# Fitting a minibinder to a DUF177 domain protein

How does a small helical protein hold a surface where acidic side chains lie among greasy ones? Covering hydrocarbon is rewarding, but stripping water from a charge is costly. That was the problem posed by this site on a DUF177 domain-containing protein from unclassified Chlamydiota. All structures and binding changes here were predicted by computer, and none was observed experimentally.

The target sequence: MKQVFKIYIDQIHDGKTLSFDKYLSKEDFEIEDEENLIFEKPFHLKLKAYLADDLIIINYDVNFYVKIHCSICNELTEIEHDLKNQYFTKEVSSISLCFNPLEEIKSSCLIEIPPYVECKNNCPSREDIKKYFKKEDNKHFPFSKIEE

The starting minibinder, 94 residues long: QSDNEKLIELFEQLVEALENGDEERVKQVMKEIRRINSKIAQKLNELFALMKDDPEKFIEYLKEQIEKAKQGKSSNAAERILRGLASAVQAEQQ

Backbone model:
């Protein structure tokens, strides 16, 4: 059964901190399986919410598992993804009564899954396949970032 | 209009602003994306930075992912665009 999770502004007013530590289903996050992304195990979410001036601060850890096809043998391979010390902010003025923090947390979970994985047999799980090389010192384009 | 639909529209506006080299418009669009979903905005910025030496390819990849997403289901379309974009950017870095 899907649970609706909302944070109400008055739960964090006057210096209050809301804490949440539960296992949630993919249905709670409104995540649907895709051909190359299968979610069979629950998400473990630890979350704290509080006000800092005009901002709502959401700090969280989320741990989950996803099955994705191995880039070499095409077998489904389960990986653990553990996001620690994540956070985002919302302006209080943009919230009328409450908001659902799971939408942004879902985005973090989905966009951080690596696009390529290798299975364990003669395709061992390698830490280096999860890494992107960062561009170093090459700053020819006037936009080094599209957001400040 | 849903948040996903707004984000797709903003991604299209971002492409146009980047094609025109309109720095001020890019900042405005990114600010709106961040207001809706800060994690998506953060990821876009990270991927663009990885492609700073070839911004035309970044634009091309983003356009391709937007078109692909518009032909499929709308749920989680913004995240699918970002994952597809990340895949293209990773392949370019190798």
């Amino acid at each position: 059964m899907k649970q609706v999770f909302k944070i109400y502004i008055d739960q964090i007013h006057d210096g209050k901190t809301l804490s949440f530590d539960k296992y949630l289903s993919k249905e709670d996050f409104e995540i649907e399986d895709e051909e190359n992304l299968i979610f069979e195990k629950p998400f473990h979410l630890k979350l704290k919410a509080y006000l800092a001036d005009d901002l709502i601060i959401i700090n969280y850890d989320v741990n989950f598992y996803v099955k994705i096809h191995c880039s070499i043998c095409n077998e489904l391979t389960e990986i653990e993804h553990d996001l620690k010390n994540q956070y985002f902010t919302k302006e209080v003025s943009s919230i009328s009564l409450c908001f659902n923090p799971l939408e942004e947390i879902k985005s973090s979970c989905l966009i951080e899954i690596p696009p390529y994985v290798e299975c364990k047999n003669n395709c061992p799980s390698r830490e280096d396949i999860k890494k992107y090389f960062k561009k170093e010192d090459n700053k020819h384009f006037p936009f080094s970032k599209i957001e400040e | 209009q849903s948040d996903n639909e707004k984000l797709i529209e903003l991604f299209e506006q971002l492409v146009e602003a980047l094609e025109n080299g309109d720095e001020e418009r890019v900042k405005q669009v990114m600010k709106e994306i961040r207001r809706i979903n800060s994690k998506i905005a953060q990821k876009l910025n990270e991927l663009f930075a990885l492609m700073k030496d070839d911004p035309e390819k970044f634009i091309e990849y983003l356009k391709e992912q937007i078109e692909k997403a518009k032909q499929g289901k709308s749920s989680n379309a913004a995240e699918r665009i970002l994952r597809g974009l990340a895949s293209a950017v990773q392949a370019e870095q190798q």

Each variant was built from the best design so far, called the reference, and compared with it.

## 1. Position 53

The first variant put tyrosine in place of the binder's Asp53, a loop residue that grazed the target's Asn138 and Lys139. This was predicted to be tolerated, without benefit, so the reference stood. The tyrosine found no steady partner. Elsewhere, the binder's Ile40 met the target's Ser107, while its Leu18 and Glu23 left the target's Phe143.

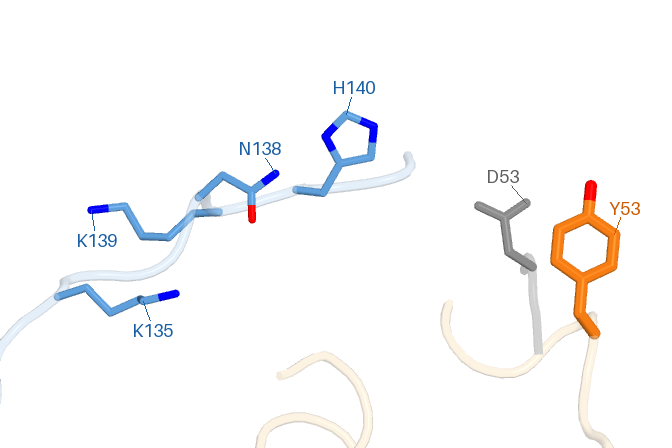
Tyrosine (orange) in place of Asp53 (gray), with target residues Lys135, Asn138, Lys139 and His140 in blue. Throughout, dashed lines are the polar contacts of just the one model drawn; the description keeps to bonds found in a majority of the models.

## 2. Position 75

Next came lysine in place of Ser75, a binder loop residue with no lasting target contact. The variant was expected to be a stronger binder and became the reference. Lys75 lay against the target's Glu30 and Glu32, forming a salt bridge with the latter. Its length and charge probably suited this acidic loop.

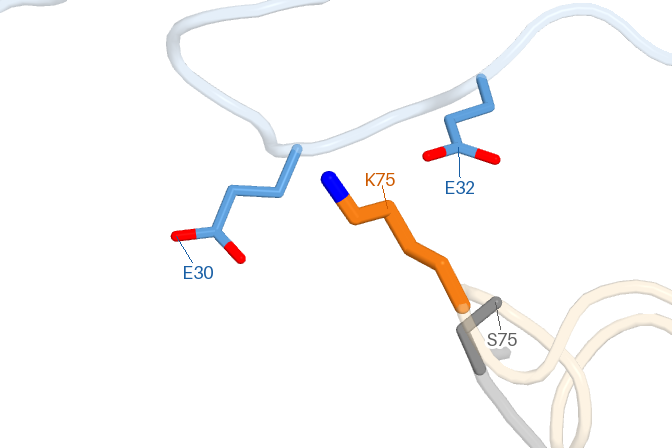
Lysine in place of Ser75, with target Glu30 and Glu32.

## 3. Position 93

Leucine in place of Gln93 altered a residue in the binder's fifth helix that made no steady target contact. The predicted effect was neutral, and glutamine stayed. Leucine found no partner either, although the binder's Asn76 lost its hydrogen bonds to the target backbone.

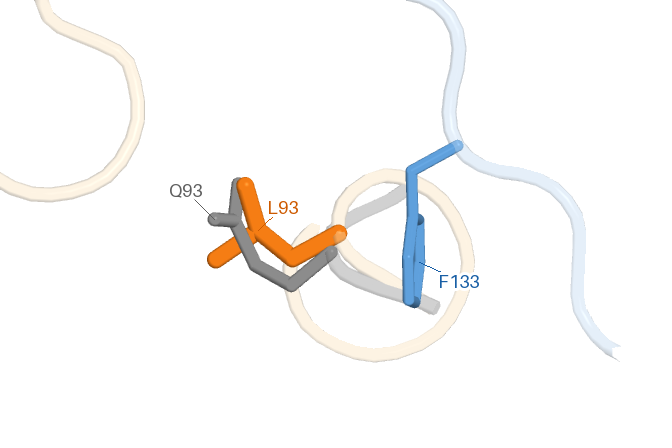
Leucine in place of Gln93, with target Phe133 and the old binder laid onto the new pose.

## 4. Position 76

In the reference, the binder's loop residue Asn76 touched the target's Leu110 and hydrogen-bonded to the backbone of Glu30 and Glu32. Glutamine in place of Asn76 was predicted to boost binding and was carried forward.

Gln76 gave up the Glu30 bond, kept the other contacts, leaned on Glu32 and hydrogen-bonded to Glu34. The extra methylene plausibly helped the amide span these partners. Next door, the binder's Lys75 left Glu30 and gained a backbone hydrogen bond with the target's Lys106.

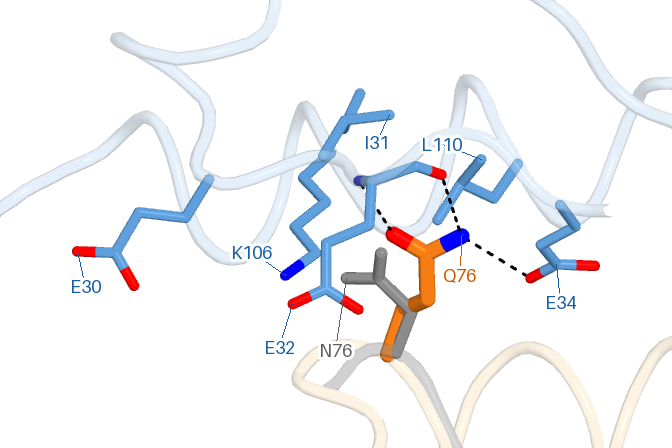
Glutamine in place of Asn76, with target Glu30, Glu32, Glu34 and Leu110.

## 5. Position 93

Leucine in place of Gln93 was tried on the new reference, where that binder residue still had no steady partner. Predicted binding was essentially unchanged, and the mutation was dropped. Leucine again made no lasting contact, suggesting that this position lay outside the working interface.

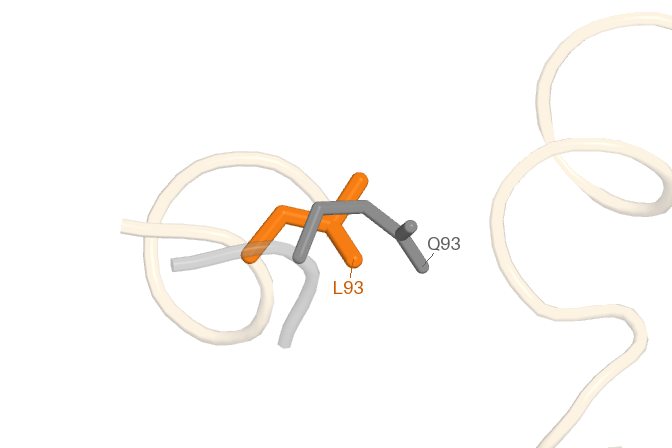
Leucine in place of Gln93, with no target residue close enough to be drawn.

## 6. Positions 43 and 90

This variant put tryptophan in place of both Lys43 and Gln90. The binder's Lys43, in the third helix, rested on the target's Ile111; Gln90, in the fifth, brushed Pro115. The pair was predicted to be severely damaging and was discarded. No reliable bound arrangement emerged. A bulky indole may have crowded the interface, but neither mutation could be blamed individually.

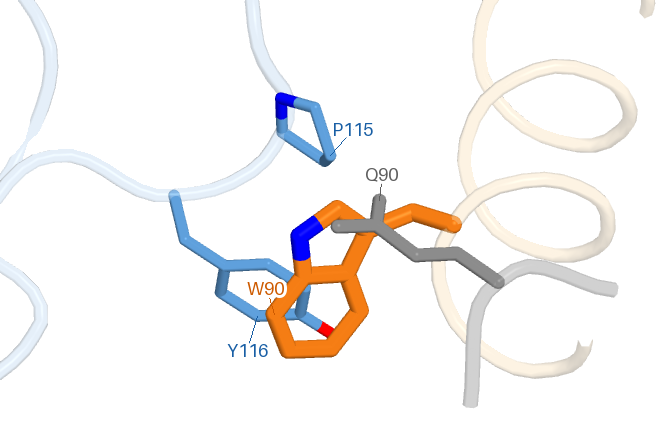
Tryptophan in place of Gln90, laid onto the earlier design's pose, with target Pro115 and Tyr116.

## 7. Positions 39 and 87

Here valine in place of Lys39 accompanied alanine in place of Ser87. The binder's Lys39, in the third helix, skimmed the target's Glu104, Ser107, Ser108 and Ile111, while Ser87, in the fifth, hydrogen-bonded to Tyr116. The combination was predicted to be advantageous and became the reference.

Val39 nestled against the target's Phe88, Glu104, Ser107 and Ser108, and Ala87 touched Pro115. The binder's Lys43 also gained a salt bridge with Glu112, and its Gln76 reached Ile31 and Lys106, though a few polar contacts disappeared. Snugger nonpolar packing was a likely reason, but the credit could not be divided between the mutations.

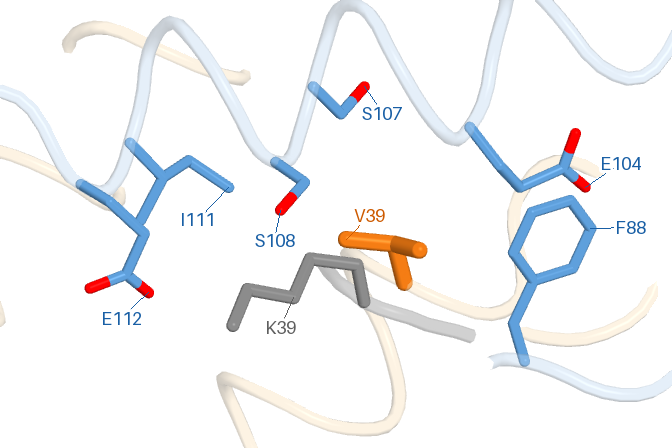
Valine in place of Lys39, with target Phe88, Glu104, Ser107 and Ser108.

## 8. Position 80

Lysine in place of Arg80 changed a fifth-helix binder residue that lay against the target's Glu34 in a salt bridge. The swap was predicted to be tolerated, with no gain, so arginine remained. Lysine preserved both the contact and the bridge, suggesting that either cation would serve.

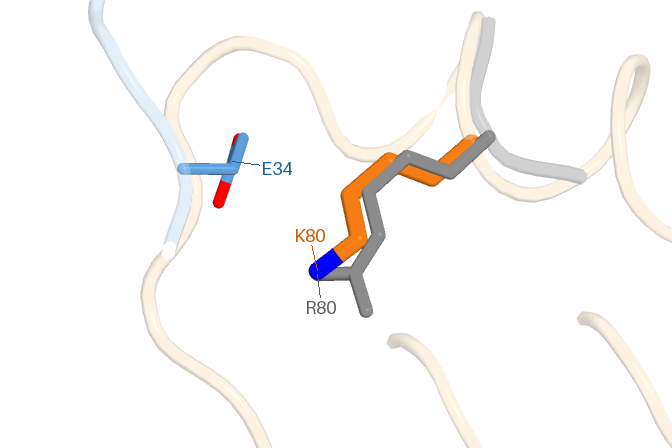
Lysine in place of Arg80, with target Glu34.

## 9. Position 76

The binder's Gln76 now touched the target's Ile31, Glu32, Lys106 and Leu110, hydrogen-bonding to Glu34 and the Glu32 backbone. With histidine in place of Gln76, expected binding was about the same, and the reference was retained. Histidine kept Ile31, Leu110 and the backbone bond. The binder's Ser74 picked up a hydrogen bond to Glu34, perhaps compensating for the one lost.

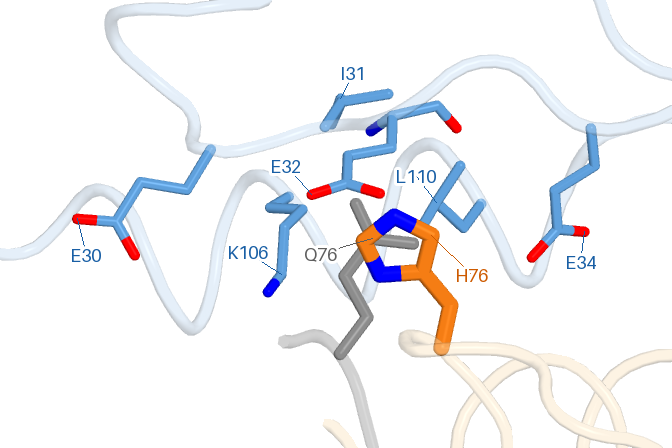
Histidine in place of Gln76, with target Ile31, Glu32, Glu34 and Leu110.

## 10. Position 74

Asparagine in place of Ser74 modified a binder loop residue that only grazed the target's Glu34. The predicted effect was negligible, and serine stayed. Asparagine made no steady contact, so this small polar exchange probably had little to act on.

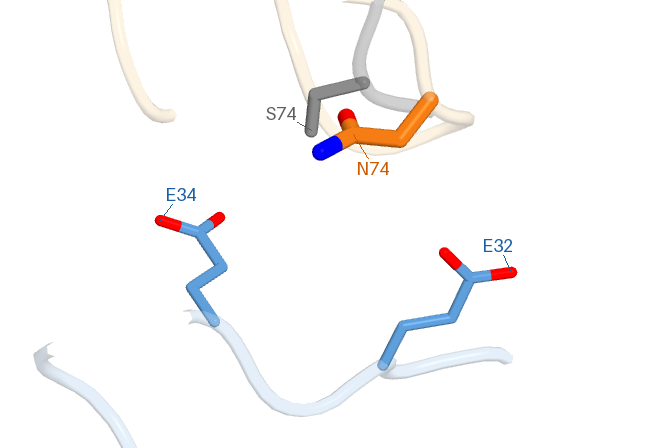
Asparagine in place of Ser74, with target Glu32 and Glu34.

## 11. Position 40

The binder's Ile40, in the third helix, sat against the target's Ser107. Lysine in place of Ile40 was predicted to diminish binding and was rejected. Lysine kept that contact and even added a hydrogen bond to Ser107, so the contacts alone did not explain the loss. Partly burying a charge may have cost more than the bond repaid.

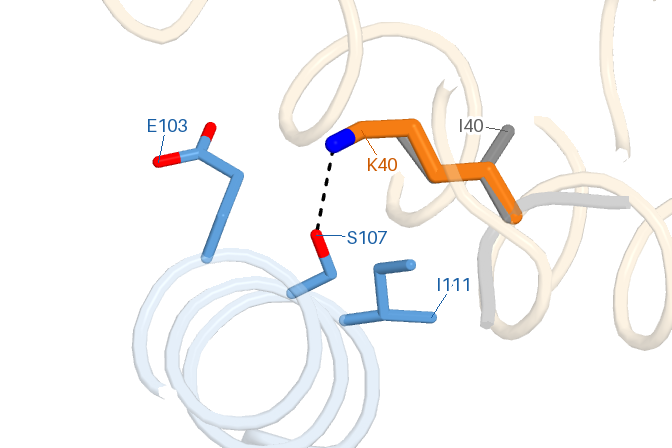
Lysine in place of Ile40, with target Glu103, Ser107 and Ile111.

## 12. Position 39

Glutamate in place of Val39 changed the binder residue seated against the target's Phe88, Glu104, Ser107 and Ser108. The predicted effect was strongly negative, and valine was kept. The variant had no dependable pose. A carboxylate would presumably have lost water here while facing the like charge of Glu104, a repulsion that neither valine nor the original lysine faced.

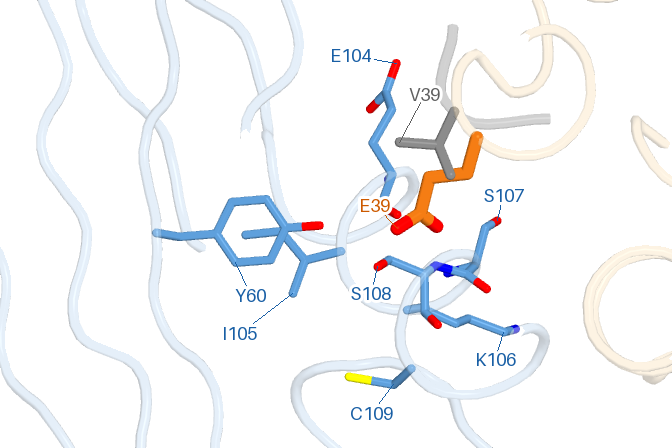
Glutamate in place of Val39, laid onto the earlier design's pose, with target Glu104, Ser107 and Ser108.

## 13. Position 75

Methionine in place of Lys75 removed the charge from the binder's salt-bridge partner for the target's Glu32. It was predicted to be tolerated, leaving the reference unchanged. Methionine still lay against Glu32, without the bridge. This revised the earlier reading: lysine's advantage over serine may have owed more to reach and packing than to charge.

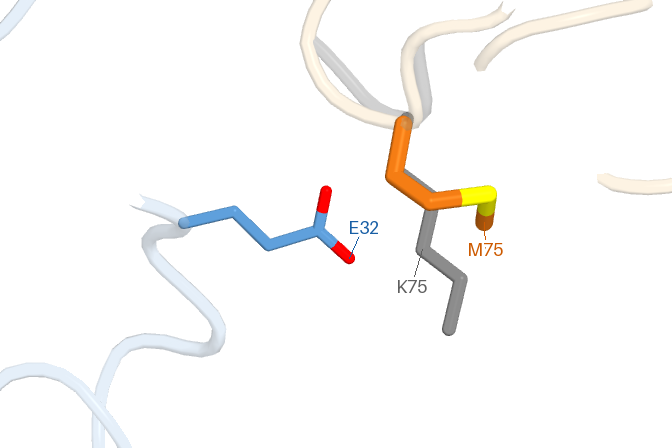
Methionine in place of Lys75, with target Glu32.

## 14. Position 83

The binder's Arg83, in the fifth helix, lay against the target's Leu37 and Ile113 and hydrogen-bonded to the backbone of Ile113 and Pro114. With phenylalanine in place of Arg83, the variant was expected to be a much weaker binder and was set aside.

The ring touched Ile113 and Pro115, but the backbone bonds vanished and the binder shifted, loosening contacts at its Ile40 and Gln76. Despite the greasy surroundings, the target's backbone carbonyls apparently needed a hydrogen-bond donor.

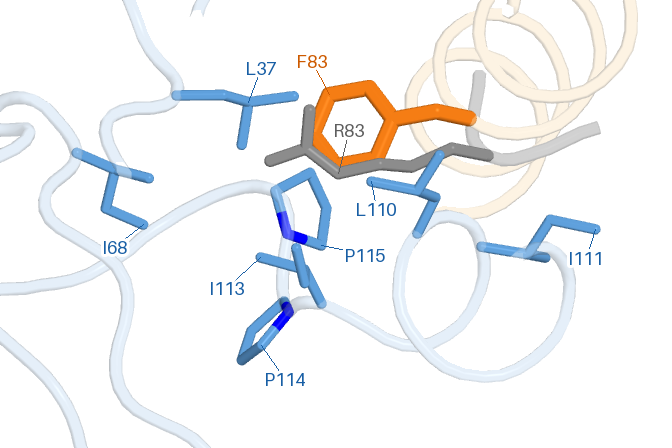
Phenylalanine in place of Arg83, with target Leu37, Ile113, Pro114 and Pro115.

## 15. Positions 42 and 83

Isoleucine in place of Gln42 was combined with leucine in place of Arg83. The binder's Gln42, in the third helix, brushed the target's Tyr87, while Arg83 held the Leu37, Ile113 and Pro114 site. The pair was predicted to diminish binding sharply and was not kept.

Ile42 found no steady partner, and Leu83 met the target's Leu110 and Ile111. The pose moved, separating the binder's Val39 from Phe88 and its Lys43 from Glu112. Losing arginine's backbone bonds was again a plausible cause, though Ile42 could have contributed.

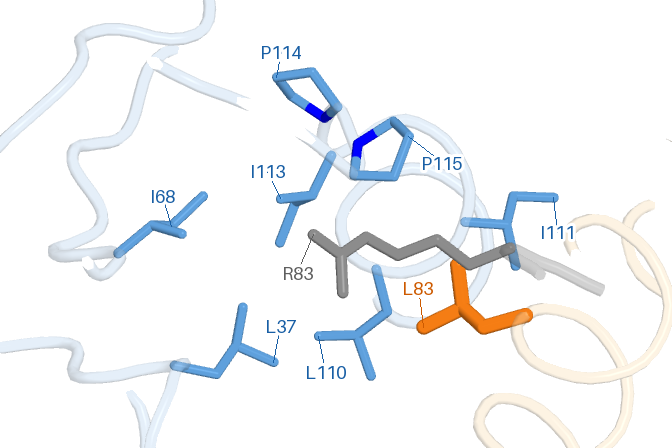
Leucine in place of Arg83, with target Leu110, Ile111, Ile113 and Pro114.

## 16. Positions 38 and 79

This variant carried threonine in place of Ser38 and lysine in place of Glu79. The binder's Ser38, in the third helix, lightly touched the target's Phe88, Thr89 and Glu104. Glu79, in the fifth, hydrogen-bonded to Ser107 and lay against Leu110 and Ile111, near the like-charged Glu103.

Together the mutations were predicted to be highly damaging, and the reference stood. No trustworthy pose was found. Losing the Ser107 bond or crowding by threonine might have outweighed any relief of repulsion, but the two mutations were not separated.

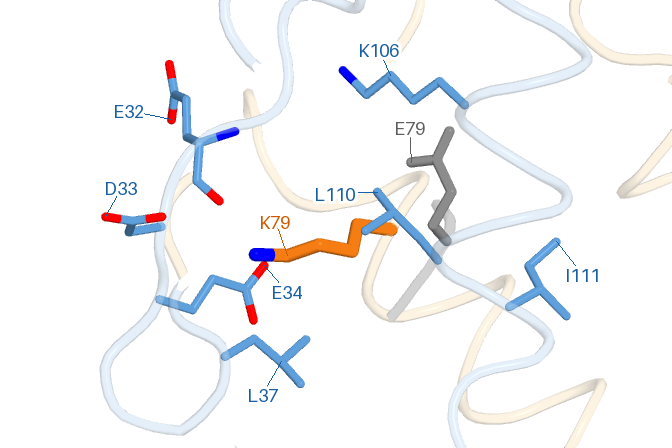
Lysine in place of Glu79, laid onto the earlier design's pose, with target Glu32, Glu34, Lys106, Leu110 and Ile111.

## What the target wanted

The best design was variant 7, carrying Val39, Lys75, Gln76 and Ala87. It was expected to be a far stronger binder than the start, with a confidently modelled interface.

Its sequence: QSDNEKLIELFEQLVEALENGDEERVKQVMKEIRRINSVIAQKLNELFALMKDDPEKFIEYLKEQIEKAKQGKSKQAAERILRGLAAAVQAEQQ

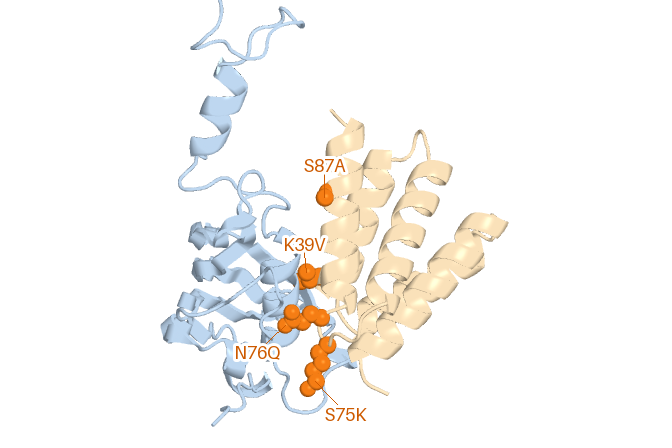
The final complex, with the target pale blue, the binder pale orange and side chains differing from the start as orange spheres.

The predictions favored a binder that gripped the target's helix around Ser107 and the neighboring loops. In the binder's third helix, they favored nonpolar Val39 and Ile40, with Val39 introduced alongside a small Ala87 facing the target's Pro115. Opposite the acidic loop, they favored a long side chain at binder position 75, charged or not, glutamine or histidine at 76, and either cation at 80. Arginine at 83 appeared especially important, combining hydrocarbon contact with hydrogen bonds to the target backbone.

The binder's Lys43 and Glu79 also carried the interface, although neither was changed alone, while mutations at 53, 74 and 93 offered nothing. The predictions argued against glutamate at 39, lysine at 40, a purely hydrophobic residue at 83, tryptophans at both 43 and 90, and threonine at 38 combined with lysine at 79.